Editing an antibody Fv against a HicB-like antitoxin domain

The binder, an antibody Fv, covered a surface of strands, loops and helices on a HicB-like antitoxin domain protein, where acidic side chains lay beside nonpolar patches. All structures and binding outcomes were computed, and none was tested experimentally.

Target: MRRQLTAIIEKEDDGYVSFCPEYDIASQGDTVEEAHKNLQEALELFFETASPQEIQSRYHGEIYITRMDVAFG

Starting design: VH: QVQLVQSGAEVKKPGASVKVSCKASGYTSKSDSIHWVRQAPGQGLEWMGRIKLNDGNTKYAPRLQDRVTMTRDTSTSTVYMELSSLRSEDTAVYYCARLENYQFFYWGQGTTVTVSS VL: DVVMTQSPLSLPVTLGQPASISCKSSQSRSPLAQSRFLNWFQQRPGQSPRRLIYWNSSLDSGVPDRFSGSGSGTDFTLKISRVEAEDVGVYYCMQDLLGRMTFGQGTRLEIK

In silico complex, binder last:
């Protein structure tokens, strides 16, 4: 079974943090690629170990990502 | 099930080196790291560094980076921490610890290292 | 360098009363990082440390629900709703970020 999930990756000091908003799971890495891979691995472990009820209750699927023009001084 | 088993207690003289082993079983994640944390008598926990299990990449605490080396032996699932130029201040219990992908945290049983003349 | 500062460093508590331990980070982190990598550990006398709380507020397996964690920004709190004799020990906050663990100094909890 495959799911497409969101990865948000942000630079932090000399590395990166990664976050999946659908399941509120985070990871990190020294590179963007590593932070992404580590997040994927954390999600896969979560799906392997969590009950079906926990997976369902943790899911937040109504997520919108967009860009906004903002005026400022 | 993950277990971390450390080598036994050591008594060393100032200026010598010590090498502590930590055998990890149950490798399930390629992103896991083994951390080393020490605790001097009556003191708090001090992070020493970590080694990544997948590629052996290391990161050390700045205070110790000139004296600490961490290595791995993938064939035996064992990591090593070597601390050189020992001083009496290095007397401590040395722990290895593993964080498995956010969900699990494991400590070894600790290895007492005593540095005395 | 990031410093995690705990207060109080010594905490005498009457059995059955609540306890509260503060942990403050010297640096603000991004919202993705700050609370998600904050942990609390308990070390009973003569034992290895044991994780109580991860992700700021999640109880680790087998930890009694009288323990709770909270906080945001740079300020984090561990609470024990009713202290029991088995809670004697030293408590540490720790941030695990970018391959580095940063421990607080520890708070010694004692029954008075």
């Amino acid at each position: 079974m495959r799911r497409q999930l969101t990865a948000i990756i942000e630079k932090e000091d000399d590395g990166y943090v990664s976050f999946c908003p659908e399941y509120d799971i985070a990871s990190q890495g020294d590179t963007v690629e590593e932070a992404h891979k580590n997040l994927q691995e954390a999600l896969e472990l979560f799906f392997e170990t969590a009950s079906p009820q926990e997976i369902q209750s943790r899911y937040h699927g109504e997520i919108y990502i967009t860009r906004m023009d903002v005026a400022f001084g | 099930q993950v277990q971390l088993v450390q080598s036994g207690a050591e008594v060393k003289k100032p200026g010598a080196s010590v090498k502590v082993s930590c055998k990890a079983s149950g490798y399930t994640s390629k992103s896991d790291s083994i951390h080393w944390v020490r605790q001097a008598p009556g003191q708090g926990l001090e992070w020493m560094g970590r080694i990544k299990l997948n590629d052996g990449n290391t990161k050390y605490a700045p205070r110790l980076q000139d004296r600490v080396t961490m290595t791995r032996d993938t064939s035996t699932s064992t990591v090593y921490m070597e601390l050189s130029s020992l001083r009496s201040e290095d007397t401590a219990v040395y722990y290895c610890a593993r964080l498995e992908n956010y969900q699990f945290f494991y400590w070894g049983q600790g290895t007492t290292v005593t540095v005395s003349s | 360098d990031v410093v995690m500062t705990q207060s109080p460093l010594s905490l005498p508590v009457t059995l059955g009363q609540p306890a509260s331990i503060s942990c403050k980070s010297s640096q603000s982190r991004s919202p993705l990082a700050q609370s998600r990598f904050l942990n609390w550990f308990q070390q009973r006398p003569g034992q290895s440390p044991r994780r109580l709380i991860y992700w700021n507020s999640s109880l680790d397996s087998g930890v009694p629900d009288r323990f709770s964690g909270s906080g945001s920004g740079t300020d984090f709190t561990l609470k024990i709703s009713r202290v029991e004799a088995e809670d004697v020990g030293v408590y540490y906050c720790m941030q695990d970020l970018l391959g580095r663990m940063t421990f607080g100094q520890g708070t010694r909890l004692e029954i008075k």

Binder residues carry H: for the heavy chain or L: for the light chain, and target residues have no prefix. Numbering is sequential along each chain.

Step 1. The H:Q103L variant kept the predicted binding strength of the running best, then the starting design. In CDR-H3, glutamine had grazed L45 and F46, whereas leucine settled against L45. The closer nonpolar contact brought no evident advantage, and glutamine stayed.

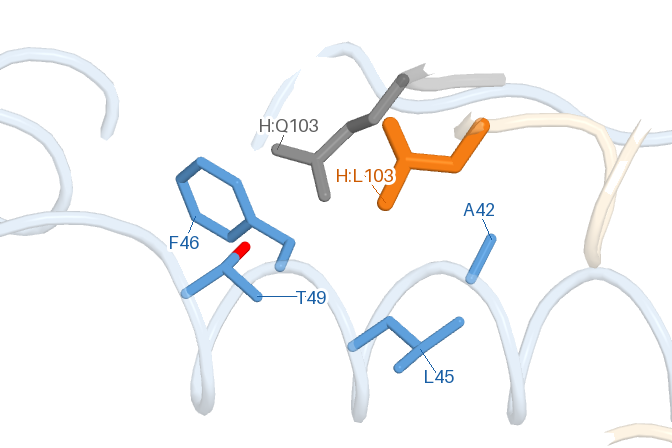
H:Q103L is shown near A42, L45, F46 and T49, with the old side chain gray, the new one orange and target residues blue. Here and below, any dashes link polar atoms that lie close in one sampled model; the description keeps to bonds found in a majority of the models.

Step 2. The predicted outcome for L:R29N against the running best was a wash. This CDR-L1 position exchanged salt bridges with E12 and D13 for a hydrogen bond to E12, suggesting that a neutral donor could suffice. Arginine was retained.

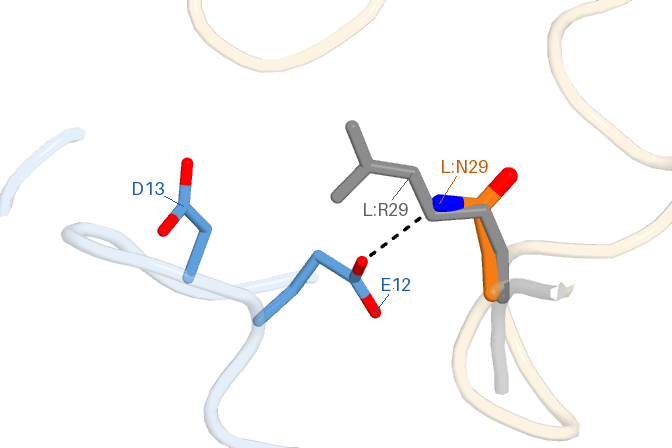
L:R29N is shown beside E12 and D13.

Step 3. The L:S30T variant was compared with the running best, and its modeled binding was equivalent. Threonine preserved the hydrogen bonds from CDR-L1 to E10 and E12 and added packing against both. The edit was not kept.

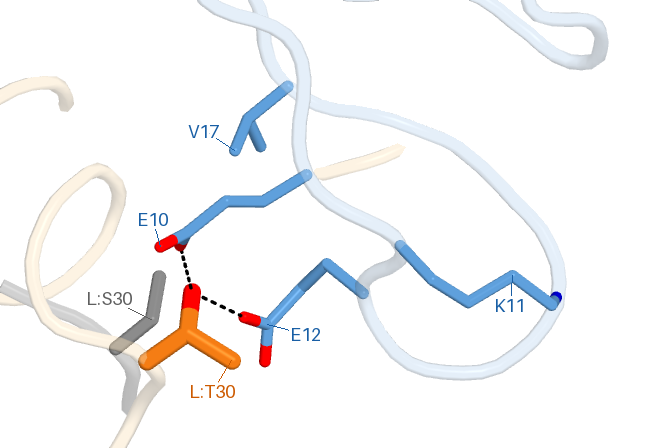
L:S30T is shown with E10, K11, E12 and V17.

Step 4. The H:E100V variant gained predicted strength and became the running best. Both side chains only brushed L45, but the CDR-H3 neighbor H:N101 traded packing against E41 for hydrogen bonds to S27 and the N38 backbone. Removing a negative charge near an acidic target may also have helped.

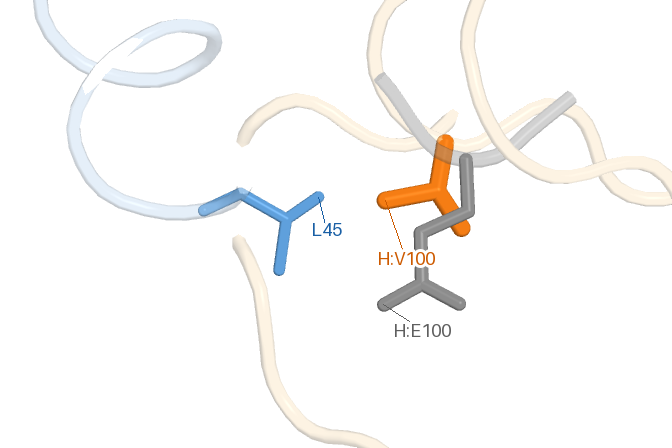
H:E100V is shown near L45.

Step 5. For L:A33Y with L:F37T, both in CDR-L1, the predicted outcome was a loss against the running best. Phenylalanine had covered V17, A26, S27 and Q28, while threonine scarcely reached Q28. Tyrosine, replacing an alanine that lay against E12, took over that patch and added hydrogen bonds, but L:S30 lost its bonds to E12. Neither edit could be blamed alone, and both were dropped.

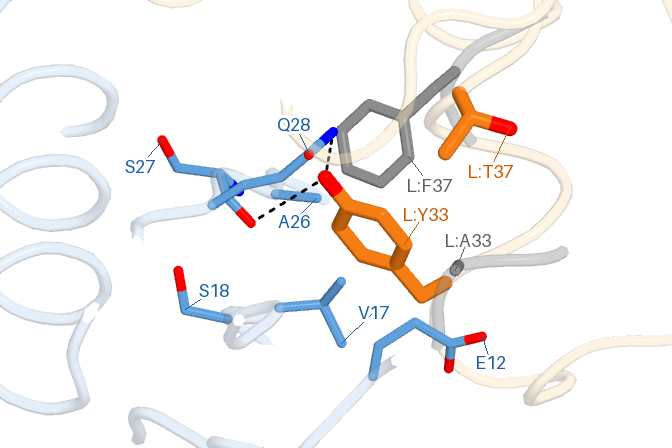
L:A33Y and L:F37T are shown with E12, V17, A26, S27 and Q28.

Step 6. Set against the running best, H:R50Q was predicted to bind equally well. Neither residue at this CDR-H2 position held a steady target contact, although H:K59 gained a salt bridge to D30. Arginine remained.

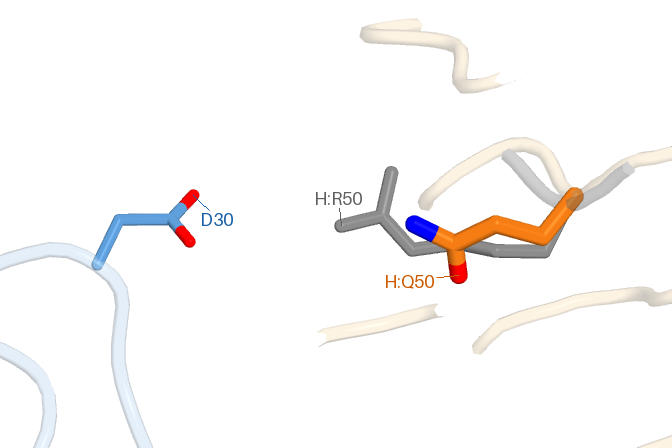
H:R50Q is shown near D30.

Step 7. The L:W55F variant matched the computed strength of the running best. In CDR-L2, tryptophan had rested on I25 and R58, and the smaller ring rested on I25 and A26, preserving a nonpolar contact. The edit was set aside.

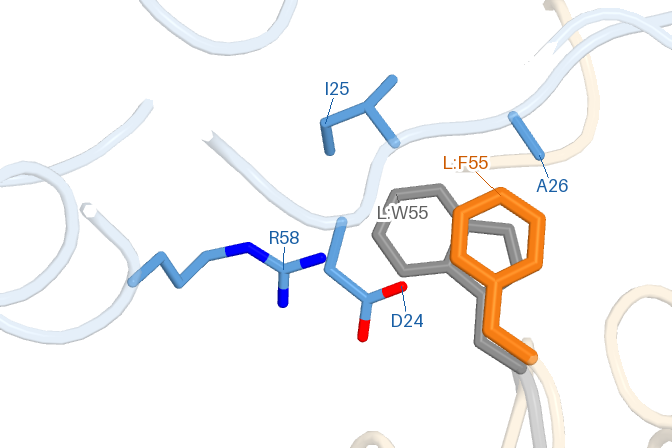
L:W55F is shown with D24, I25, A26 and R58.

Step 8. The predicted outcome for H:Y102Q was a gain, making this variant the running best. The CDR-H3 tyrosine had packed against Q28, whereas glutamine only skimmed A26 and Q28, so direct contacts did not explain the result. Losing the ring may have let other residues settle, since H:Q103 now met L45 and L:A33 met V17.

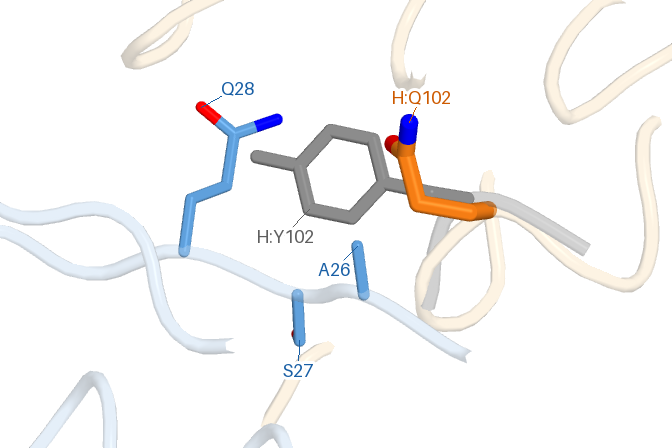
H:Y102Q is shown beside A26, S27 and Q28.

Step 9. The modeled binding of L:W55S was judged equivalent to that of the running best. Serine gave up tryptophan's packing against I25 and R58 and its hydrogen bond to the A26 backbone. H:Q102 bonded to that backbone instead, perhaps compensating. Tryptophan stayed, though a ring appeared dispensable.

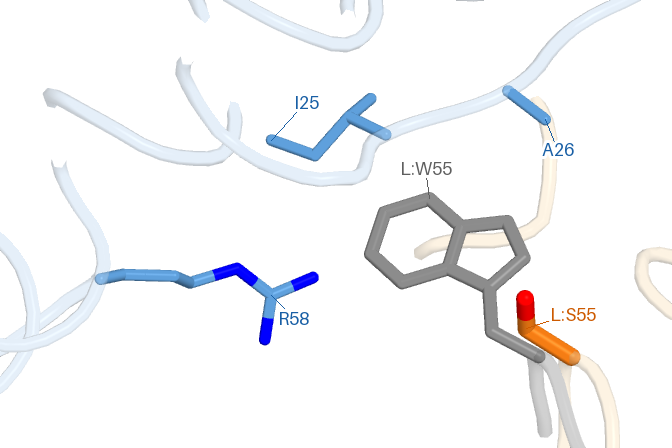
L:W55S is shown with I25, A26 and R58.

Step 10. The variant combining L:L97Q and L:L98I in CDR-L3 gained predicted strength and became the running best. Position L:97 touched the target only lightly with either residue. At L:98, packing shifted from E12 and G15 to G15 and Q28, and the backbone hydrogen bond to Q28 survived. A polar residue may have suited the loosely engaged position, or isoleucine may have fitted better, but the effects were not separated.

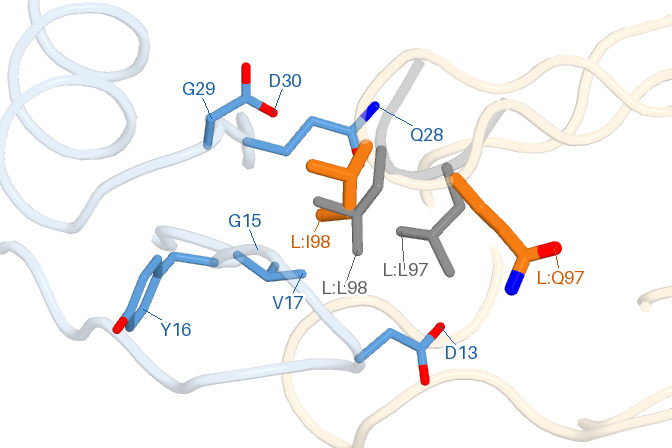
L:L97Q and L:L98I are shown near D13, G15, V17 and Q28.

Step 11. For H:K59Y with L:D96Q, the computed outcome against the running best was a loss. The CDR-H2 edit removed a salt bridge to D30, and the CDR-L3 edit removed a side-chain hydrogen bond to Q28 while sparing the backbone one. Either missing polar contact could have mattered, and neither edit was kept.

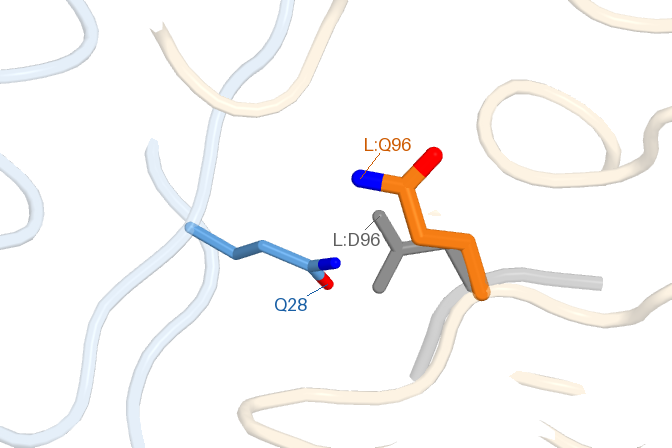
L:D96Q is shown beside Q28.

Step 12. When H:K30T was compared with the running best, its predicted binding was about the same. The CDR-H1 lysine had hardly reached E41, whereas threonine formed a hydrogen bond to N38. The edit was not carried forward.

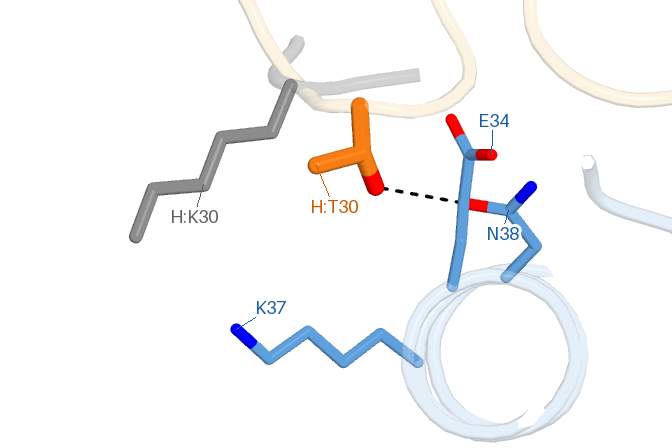
H:K30T is shown near E34, K37 and N38, with the old binder laid onto the new pose.

Step 13. The variant combining L:R29I and L:R36L in CDR-L1 lost a great deal of predicted strength against the running best and was rejected. Isoleucine gave up a salt bridge to E12 and a hydrogen bond to Q28. Leucine still packed against F19 and A26, and reached I25, but could not pair with D24. Hydrogen bonds from L:S30 and L:L32 to E10 also vanished. Together, the edits probably left this acidic surface short of polar partners.

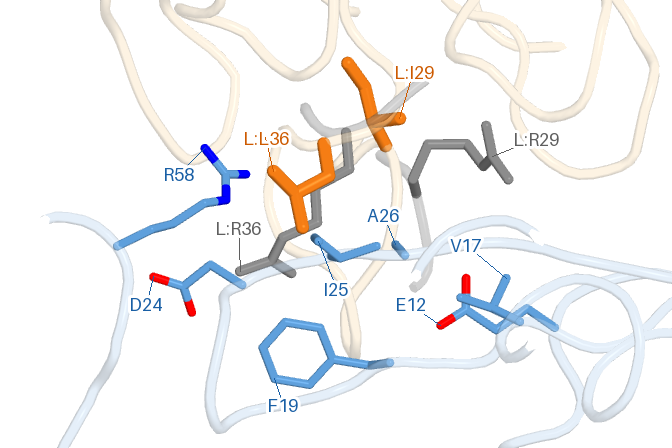
L:R29I and L:R36L are shown with E12, F19, D24, I25 and A26.

Step 14. The predicted outcome for L:F37T alone was a large loss against the running best, so phenylalanine stayed. Threonine held none of the ring's contacts with V17, A26, S27 and Q28. The milder loss in step 5 suggested that L:Y33 had partly replaced the ring, although the two backgrounds differed.

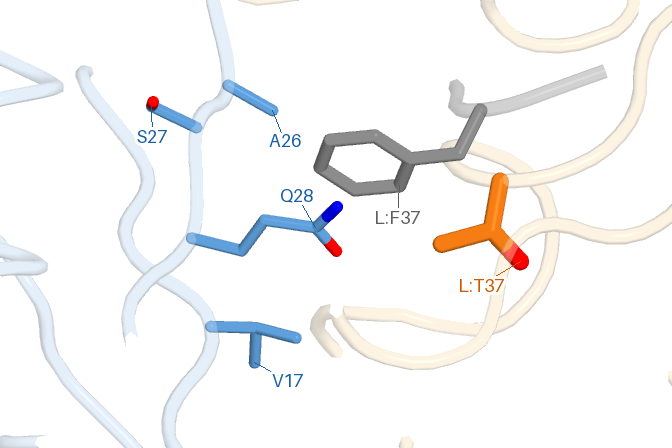
L:F37T is shown with V17, A26, S27 and Q28.

Step 15. The H:S29K variant was judged equivalent to the running best in modeled binding. In CDR-H1, lysine lost serine's hydrogen bond to E41 and found no lasting partner, while L:W55 gained contact with F46. Serine was retained.

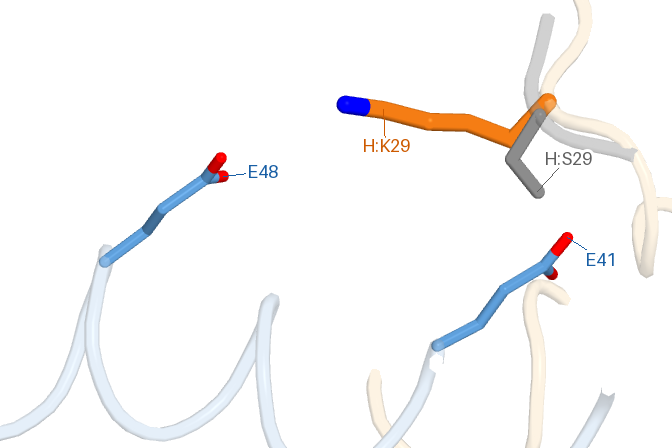
H:S29K is shown near E41 and E48.

The best design overall came from step 10 and carried H:E100V, H:Y102Q, L:L97Q and L:L98I. It was predicted to bind far better than the start, with moderate confidence in the modeled interface.

Final design: VH: QVQLVQSGAEVKKPGASVKVSCKASGYTSKSDSIHWVRQAPGQGLEWMGRIKLNDGNTKYAPRLQDRVTMTRDTSTSTVYMELSSLRSEDTAVYYCARLVNQQFFYWGQGTTVTVSS VL: DVVMTQSPLSLPVTLGQPASISCKSSQSRSPLAQSRFLNWFQQRPGQSPRRLIYWNSSLDSGVPDRFSGSGSGTDFTLKISRVEAEDVGVYYCMQDQIGRMTFGQGTRLEIK

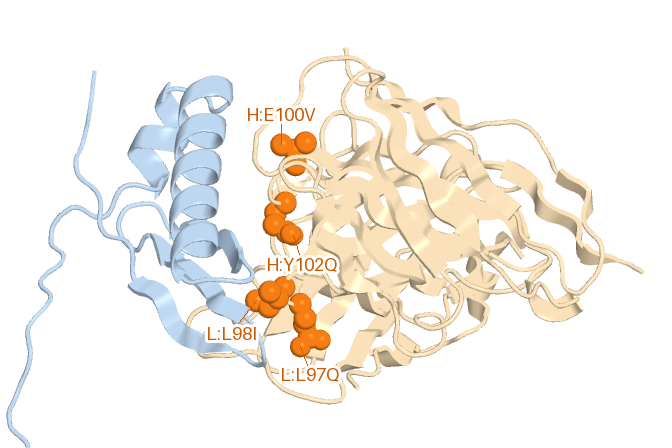
The final complex is shown with the target pale blue, the binder pale orange and side chains that differ from the start as orange spheres.

The predictions favored, most clearly, an aromatic ring at L:37 over V17 and the strand from A26 to Q28. Less directly, paired edits supported positive or hydrogen-bonding partners nearby: L:R29 for E12, L:R36 for D24, H:K59 for D30 and L:D96 for Q28. Nonpolar L:L32 against I8 and F19, positive H:K52 at D30 and E34, and polar H:N101 at S27 and N38 also carried the modeled interface but were never varied. The preferred CDR-H3 had valine at H:100 and glutamine at H:102, and the preferred CDR-L3 paired L:Q97 with L:I98, while L:55 tolerated large and small residues. The predictions argued against shrinking L:F37 to threonine, making both CDR-L1 arginines nonpolar, or keeping glutamate at H:100.